The starting design is a 92-residue helical minibinder, modelled with its second and third helices lying against large ribosomal subunit protein uL14 from Methanococcus maripaludis.

Target sequence: MKGLGSNIVRSLPNGARLVCADNTGAKELEVIAVKNYVGTVRRLPAGGVGHMVFVSVKKGTPEMRKQVLPAIIIRQKKEYRRADGTRVKFEDNAAVIVTPEGTPKGSEIKGPVSKEAAERWPGVSRLAKIIH

Starting design: QDLEEFEYLFENKDGYTALIRAMLREMMELMEEIDNEDMDRAAMKLFMKYQEKLFKLEEKKDEGNFDYKEELRKFFEEFRSEFEELAEKYKQ

Backbone model:
Amino acid sequence: MKGLGSNIVRSLPNGARLVCADNTGAKELEVIAVKNYVGTVRRLPAGGVGHMVFVSVKKGTPEMRKQVLPAIIIRQKKEYRRADGTRVKFEDNAAVIVTPEGTPKGSEIKGPVSKEAAERWPGVSRLAKIIH
Amino acid sequence: QDLEEFEYLFENKDGYTALIRAMLREMMELMEEIDNEDMDRAAMKLFMKYQEKLFKLEEKKDEGNFDYKEELRKFFEEFRSEFEELAEKYKQ
């Protein structure tokens, strides 16, 4: 593990619904796979802030609803702990749609972006208006 | 083996959705087997390329002089071939 980072609680398994916080036309997403998940045989893959997941678009423009896309989780409701002892949670579970390189497809991110997502993904950081 | 699964899914379920899900699973398995970020990005790009191709194939499904079943077999062969080449490149 690189450095002393946050202890993210992976609260968003396959099937979890996320708000799409960008302006791509997608509004609601469903997690269908988690990139680089390593877990026990008896647990479903799950993600948290700063993780890349594959999503299907459940609500949005017709064009967006056809697609399975990579996305980065920028907010989660489940509380987690940062290295400085701070405990953080957000009001919703949200993600933004990205390219395989982690570059946002949209031009705008709505609402705050977790520090964990901004630090890991420069493209997300550049579009963030508020980083918590 | 994986080709047979694709053909089965197409014949017995909502072919488009089932095929996309099966293609995603195959990509994820490859990425987990070969722990390499450059390969991950290449694999995801190939998945996106073939997702678009499958959508175009689905749009042509009901055209009169279009052999959808044969075109789907060609699709599988291309998809499998490109992913096998990608896997070979990064296994050494």

Nothing here is measured in a lab: the structures are computed, and each effect is judged from the predicted interface.

On the binder's second helix, I20, R21, L24, M27 and M28 cover a hydrophobic patch formed by the target's strand residues I32, A33, F54 and V68. The third helix adds M44, F47 and M48, extending the coverage to target M52, P70 and P100. Binder D40 and K45 form salt bridges with target K35 and E101, respectively. Further along, binder Q51 hydrogen-bonds to the backbone of target V68, and binder F55 rests against target K66. Each round makes substitutions in the running best, which at first is this design.

Q: What happens with E32R on the second helix and Q51V on the third?

A: The pair comes out far behind in the prediction. Binder E32 only grazes target Y37, whereas Q51 bonds to the target's backbone, which a valine side chain cannot do. That loss is a plausible cause, but the variant cannot be placed reliably, so its new contacts are unknown.

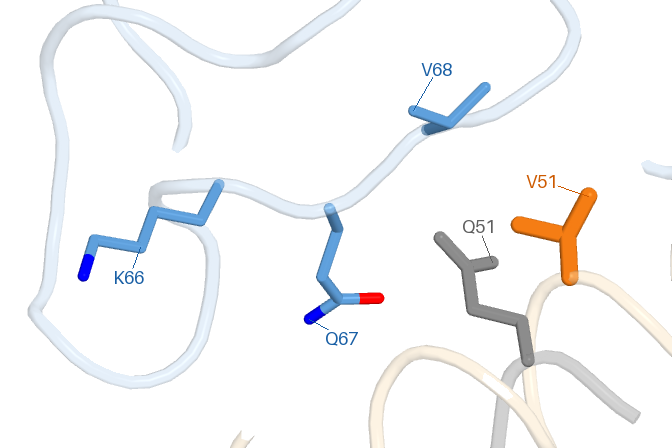
Q51V near target K66, Q67 and V68, with the old side chain gray, the new one orange and target residues blue. Each close-up shows one of several predicted models, with close polar atoms joined by dashes; only those that persist from model to model count as bonds in the text.

Q: How do R21Y and M28L, both on the second helix, fare?

A: They come out about level with the running best. Tyrosine keeps the arginine's contact with target I32, adds target V68 and removes a positive charge near target K58. Leucine holds target F54 but loses target A33. Gains and losses may cancel, and neither substitution is kept.

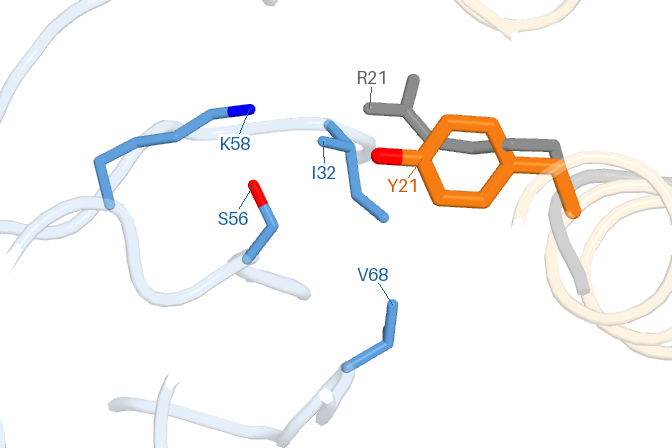
R21Y beside target I32, S56, K58 and V68.

Q: And if R21K is paired with D40P?

A: The prediction puts this variant far behind, with no dependable placement. Lysine retains the positive charge at position 21. Proline removes the acid that pairs with target K35 and restricts the backbone early in the third helix, making it the likelier culprit.

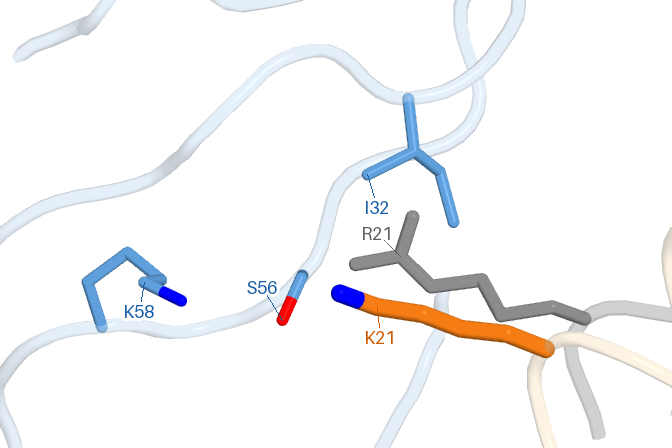
R21K with target I32, S56 and K58.

Q: What about replacing two methionines, through M28K and M44I?

A: This also comes out far behind. Originally, binder M28 lies against target A33 and F54, while binder M44 reaches target K35, M52, F54 and P100. A charge and a shorter, branched side chain may both suit this largely hydrophobic surface poorly, though there is no trustworthy complex to inspect.

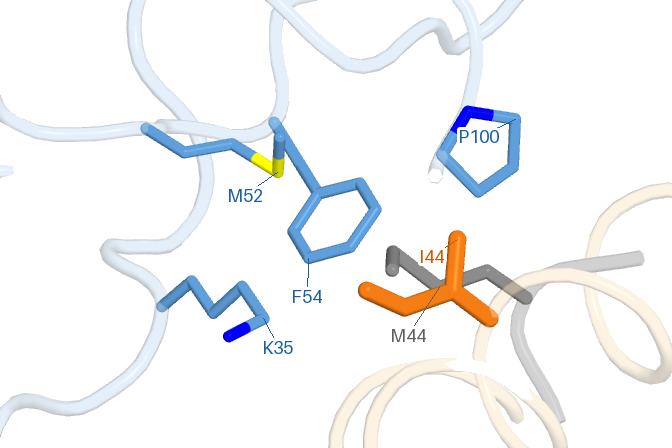
M44I among target K35, M52, F54 and P100.

Q: Where do M44E and F55M, on the third helix, leave the design?

A: Far behind in the prediction. Binder E44 forms a salt bridge with target K35 but loses target M52, and binder D40 loses its own bridge to that lysine. Position 55 moves from target K66 to Q67. The acid seems merely to trade one charge pair for another at the expense of hydrophobic coverage.

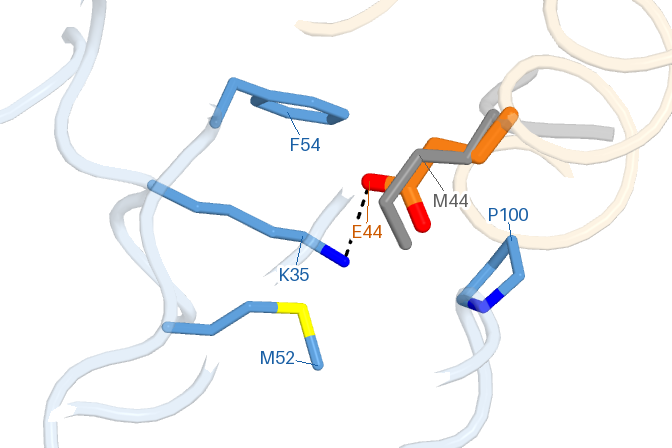
M44E with target K35, M52, F54 and P100.

Q: What follows from Y16R together with Q51S?

A: The variant comes out behind. On the second helix, arginine hydrogen-bonds to the backbone of target K66, a residue the tyrosine only skims. Serine, however, loses the glutamine's hold on target V68. It is polar too, but probably too short to span the gap.

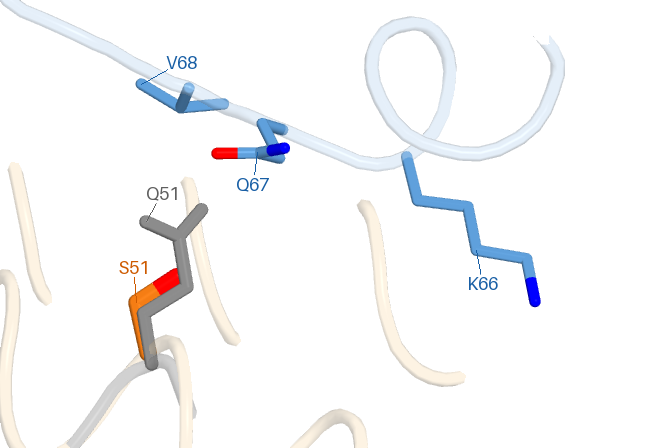
Q51S near target K66, Q67 and V68.

Q: Suppose larger aromatic side chains go in, as M27Y and F55W?

A: In the prediction, they fall behind. Binder Y27 keeps target F54 and gains a hydrogen bond to target K35, but binder W55 loses touch with target K66. The binder shifts, and its M28 leaves target F54. The extra bulk may disturb the fit by more than the new bond repays.

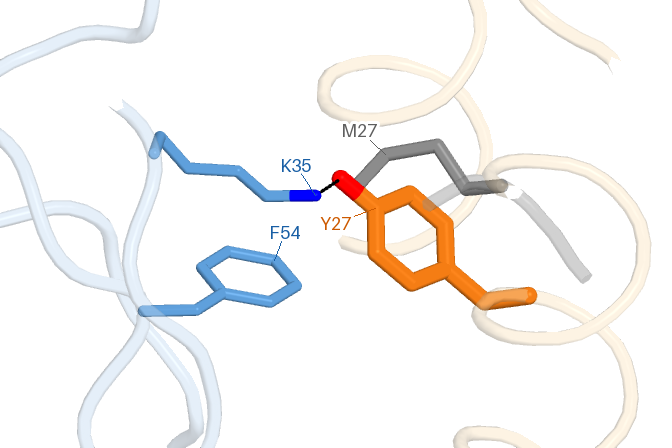
M27Y beside target K35 and F54.

Q: How does the third helix take two valines, R41V and Q51V?

A: The design comes out far behind. Binder V41 still meets target E101 and adds target P100, while binder V51 has no lasting contact with the target. The lost bond to target V68 may matter, as may the lost positive charge near target E101 and valine's low preference for helices.

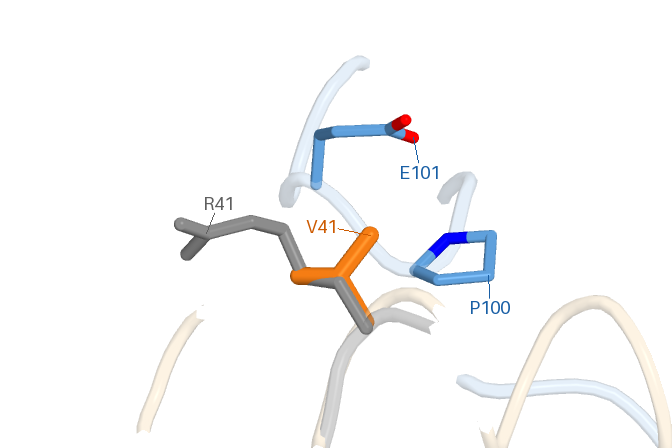
R41V with target P100 and E101.

Q: What do M31L and E32Q, neighbours on the second helix, do?

A: They land far behind in the prediction, and the binder's position becomes uncertain. The original residues only brush target K35 and Y37, respectively, so the contacts do not explain so large an effect.

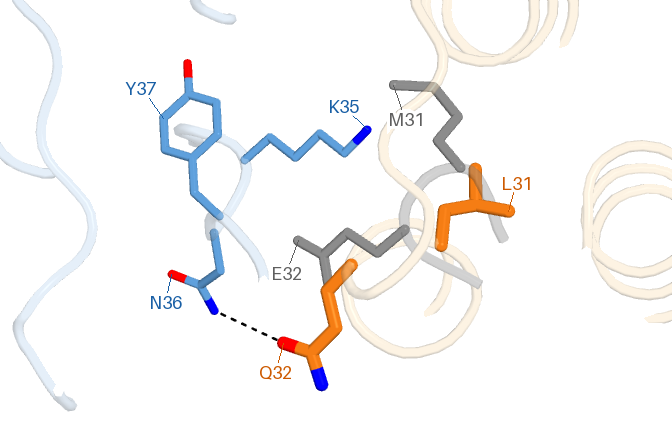
E32Q and M31L near target K35, N36 and Y37.

Q: What is the result of L24I with M44F?

A: It comes out far behind, without a reliable arrangement of the two chains. Binder L24 sits among target I32, F54 and V68, and binder M44 shares target F54 with it. Branching close to the backbone at 24, or a rigid ring at 44, may spoil the fit even though both stay hydrophobic.

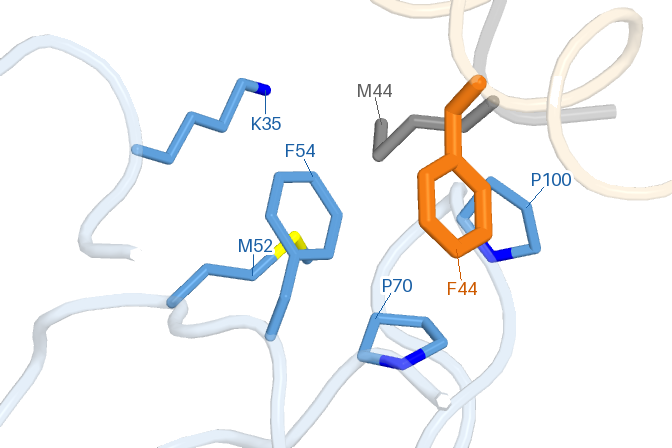
M44F among target K35, M52, F54, P70 and P100.

Q: How do F47V and Q51M, a helical turn apart, compare with the running best?

A: The prediction leaves them far behind. Both original residues touch target V68. The smaller valine no longer reaches it, and methionine touches it without the backbone hydrogen bond. The binder moves and its D40 loses the bridge to target K35, suggesting that this pair helps seat the whole helix.

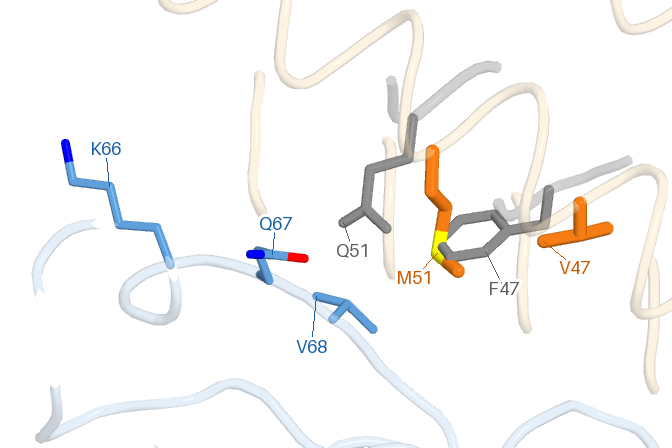
Q51M and F47V with target K66, Q67 and V68.

Q: What if L24I comes with M44P?

A: The combination comes out far behind. Binder I24 keeps target I32 and V68 but loses target F54, and binder P44 gives up target K35 and M52. Proline also lacks the backbone hydrogen that a helix uses for bonding, so it may add strain to the lost coverage.

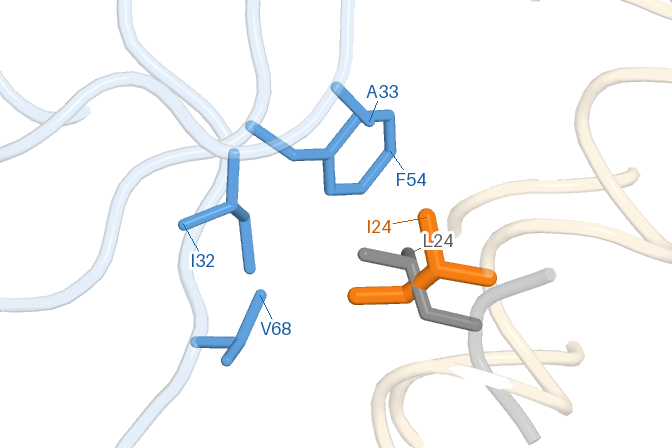
L24I beside target I32, A33, F54 and V68.

Q: Where does I20L with M44Q end up?

A: Far behind the running best in the prediction. Leucine preserves the contact with target V68. Glutamine, though close to methionine in length, loses target K35 and M52 and leaves a polar amide against target F54 and P100. Length alone appears insufficient at position 44.

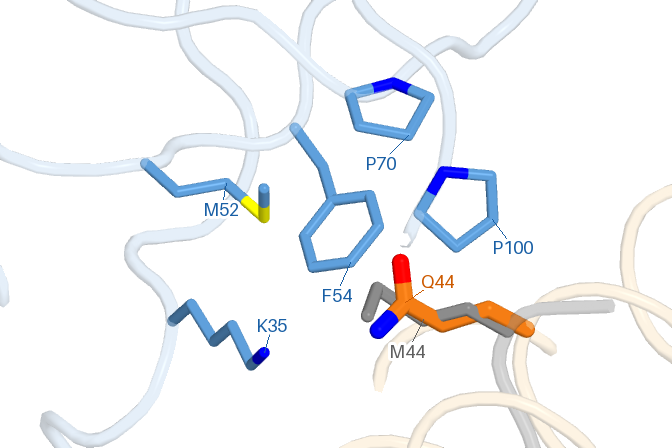
M44Q with target K35, M52, F54, P70 and P100.

Q: What comes of R21W and M27I on the second helix?

A: These substitutions come out far behind. Tryptophan keeps target I32 and removes the like charge near target K58, but isoleucine loses the methionine's contact with target F54. Shorter reach at 27 is a possible cause, though the large ring at 21 cannot be ruled out.

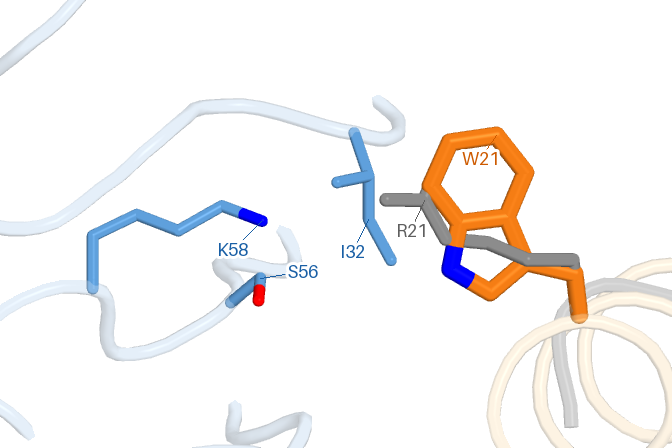
R21W near target I32, S56 and K58.

Q: How about changing charges with R41M and Q51E?

A: The prediction places the pair far behind. Yet binder M41 still touches target E101, and binder E51 is still modelled with a hydrogen bond to the backbone of target V68. Elsewhere, binder R21 loses target I32 and binder F55 loses target K66. The local contacts explain little, although the shift toward negative charge may contribute.

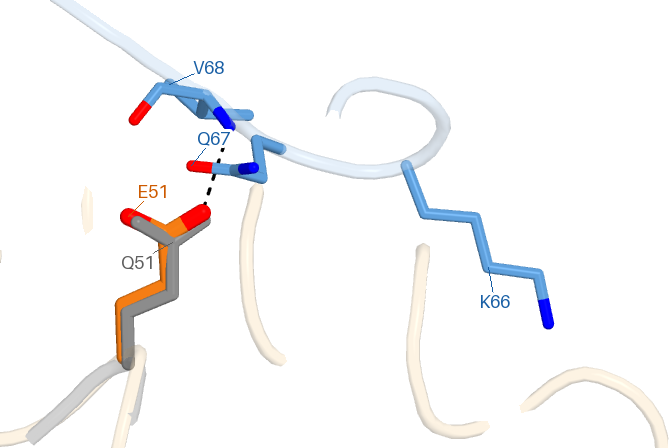
Q51E beside target K66, Q67 and V68.

Q: What happens with L24F on the second helix and M48L on the third?

A: This pair comes out ahead in the prediction. Phenylalanine retains target I32, F54 and V68 and adds target A33, while leucine keeps target P70 and adds target P100. Binder Y16, R41 and Q51 also gain contacts, with target K66, P100 and Q67 respectively. A broad ring plausibly covers the hydrophobic strands more fully, and leucine suits both a helix and the target's nonpolar proline rings. Neither can be credited alone, and both are carried into the new running best.

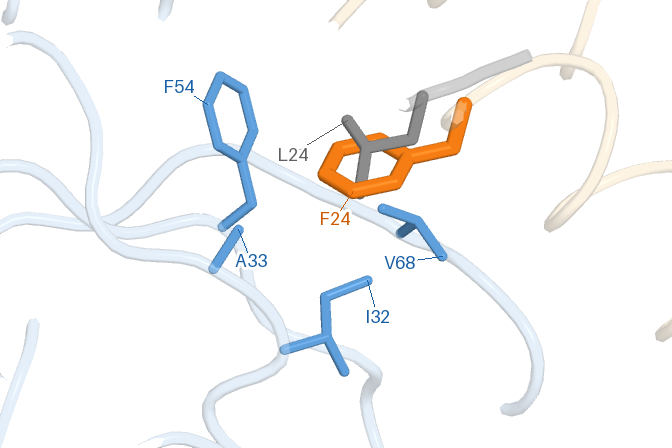
L24F among target I32, A33, F54 and V68.

Q: On that background, what do I20V and M44A do?

A: They come out behind. Valine still reaches target V68, but alanine keeps only target P100, where methionine in the running best also meets target K35, F54 and P70. Binder M31 loses target K35 and F54, and binder E37 loses a salt bridge to that lysine. The small side chain probably leaves this region underfilled.

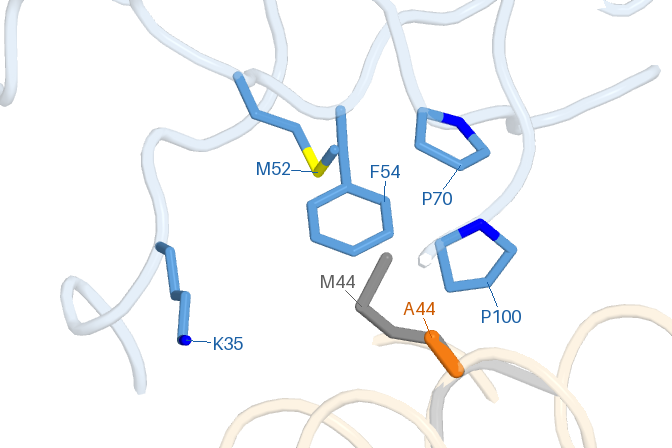
M44A with target K35, M52, F54, P70 and P100.

Q: How does D35S, in a binder loop, fare alongside F55M?

A: The prediction puts the variant ahead, and both substitutions join the running best. Position 35 has no persistent target contact before or after. Binder F55 has by now lost steady contact too, whereas methionine lies against target K66 and Q67, perhaps because a flexible chain follows their long side chains better. An indirect benefit from the loop remains possible. F55M also appears in the earlier round with M44E, which suggests that the acid is the trouble there, although the backgrounds differ.

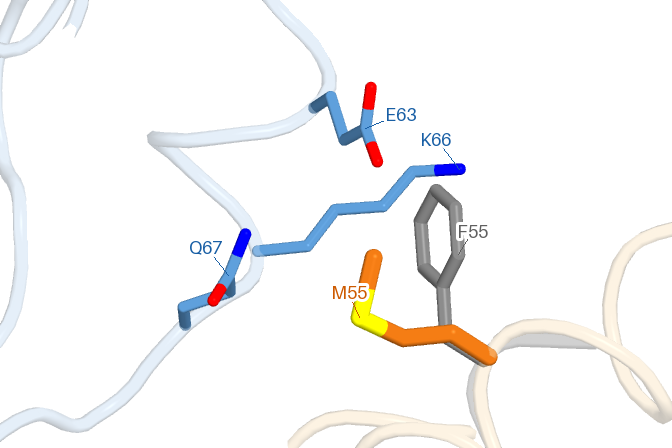
F55M near target E63, K66 and Q67.

Q: And what of Y16W with M55Q?

A: They come out far behind in the prediction. Tryptophan preserves the tyrosine's contact and backbone hydrogen bond with target K66, but glutamine only skims target K66 and Q67. Binder R21 trades target I32 for a salt bridge with target E30, while binder M27 and M28 lose target F54 and A33, respectively. Reduced nonpolar contact may outweigh the new charge pair.

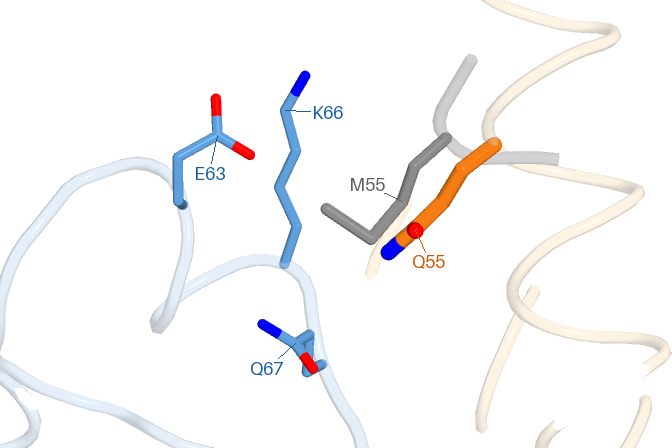
M55Q beside target E63, K66 and Q67.

The best design overall carries L24F, D35S, M48L and F55M. It comes out ahead of the starting design, and its interface is predicted with confidence.

Final design: QDLEEFEYLFENKDGYTALIRAMFREMMELMEEISNEDMDRAAMKLFLKYQEKLMKLEEKKDEGNFDYKEELRKFFEEFRSEFEELAEKYKQ

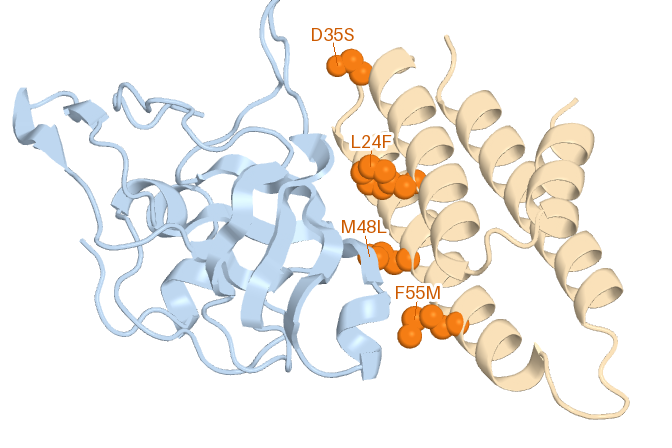
The whole final complex, with the target pale blue, the binder pale orange and the side chains changed by L24F, D35S, M48L and F55M as orange spheres.

For this target, the predictions favor broad hydrophobic coverage of its I32, A33, F54 and V68. The binder supplies that with an aromatic F24, supported by I20, M27, M28, M31 and F47. On the third helix, they favor a long, flexible, nonpolar M44 against target K35, F54 and P100, leucine at 48 against target P70 and P100, and methionine at 55 along target K66 and Q67.

Around that core, the favored design keeps a neutral Q51 bonded to the backbone of target V68, and binder Y16 bonded to the backbone of target K66. An acid at binder position 40 pairs with target K35, and a base at 45 pairs with target E101.

Because the substitutions come in pairs, advice on any single position is an inference. Still, every variant that replaces binder M44 or Q51 falls behind, so the predictions favor leaving both alone. They also argue against proline in the third helix, shorter branched side chains at 24, 27 and 47, and new charges on the hydrophobic face. A new hydrogen bond or salt bridge is not expected to help when it costs the binder its existing fit.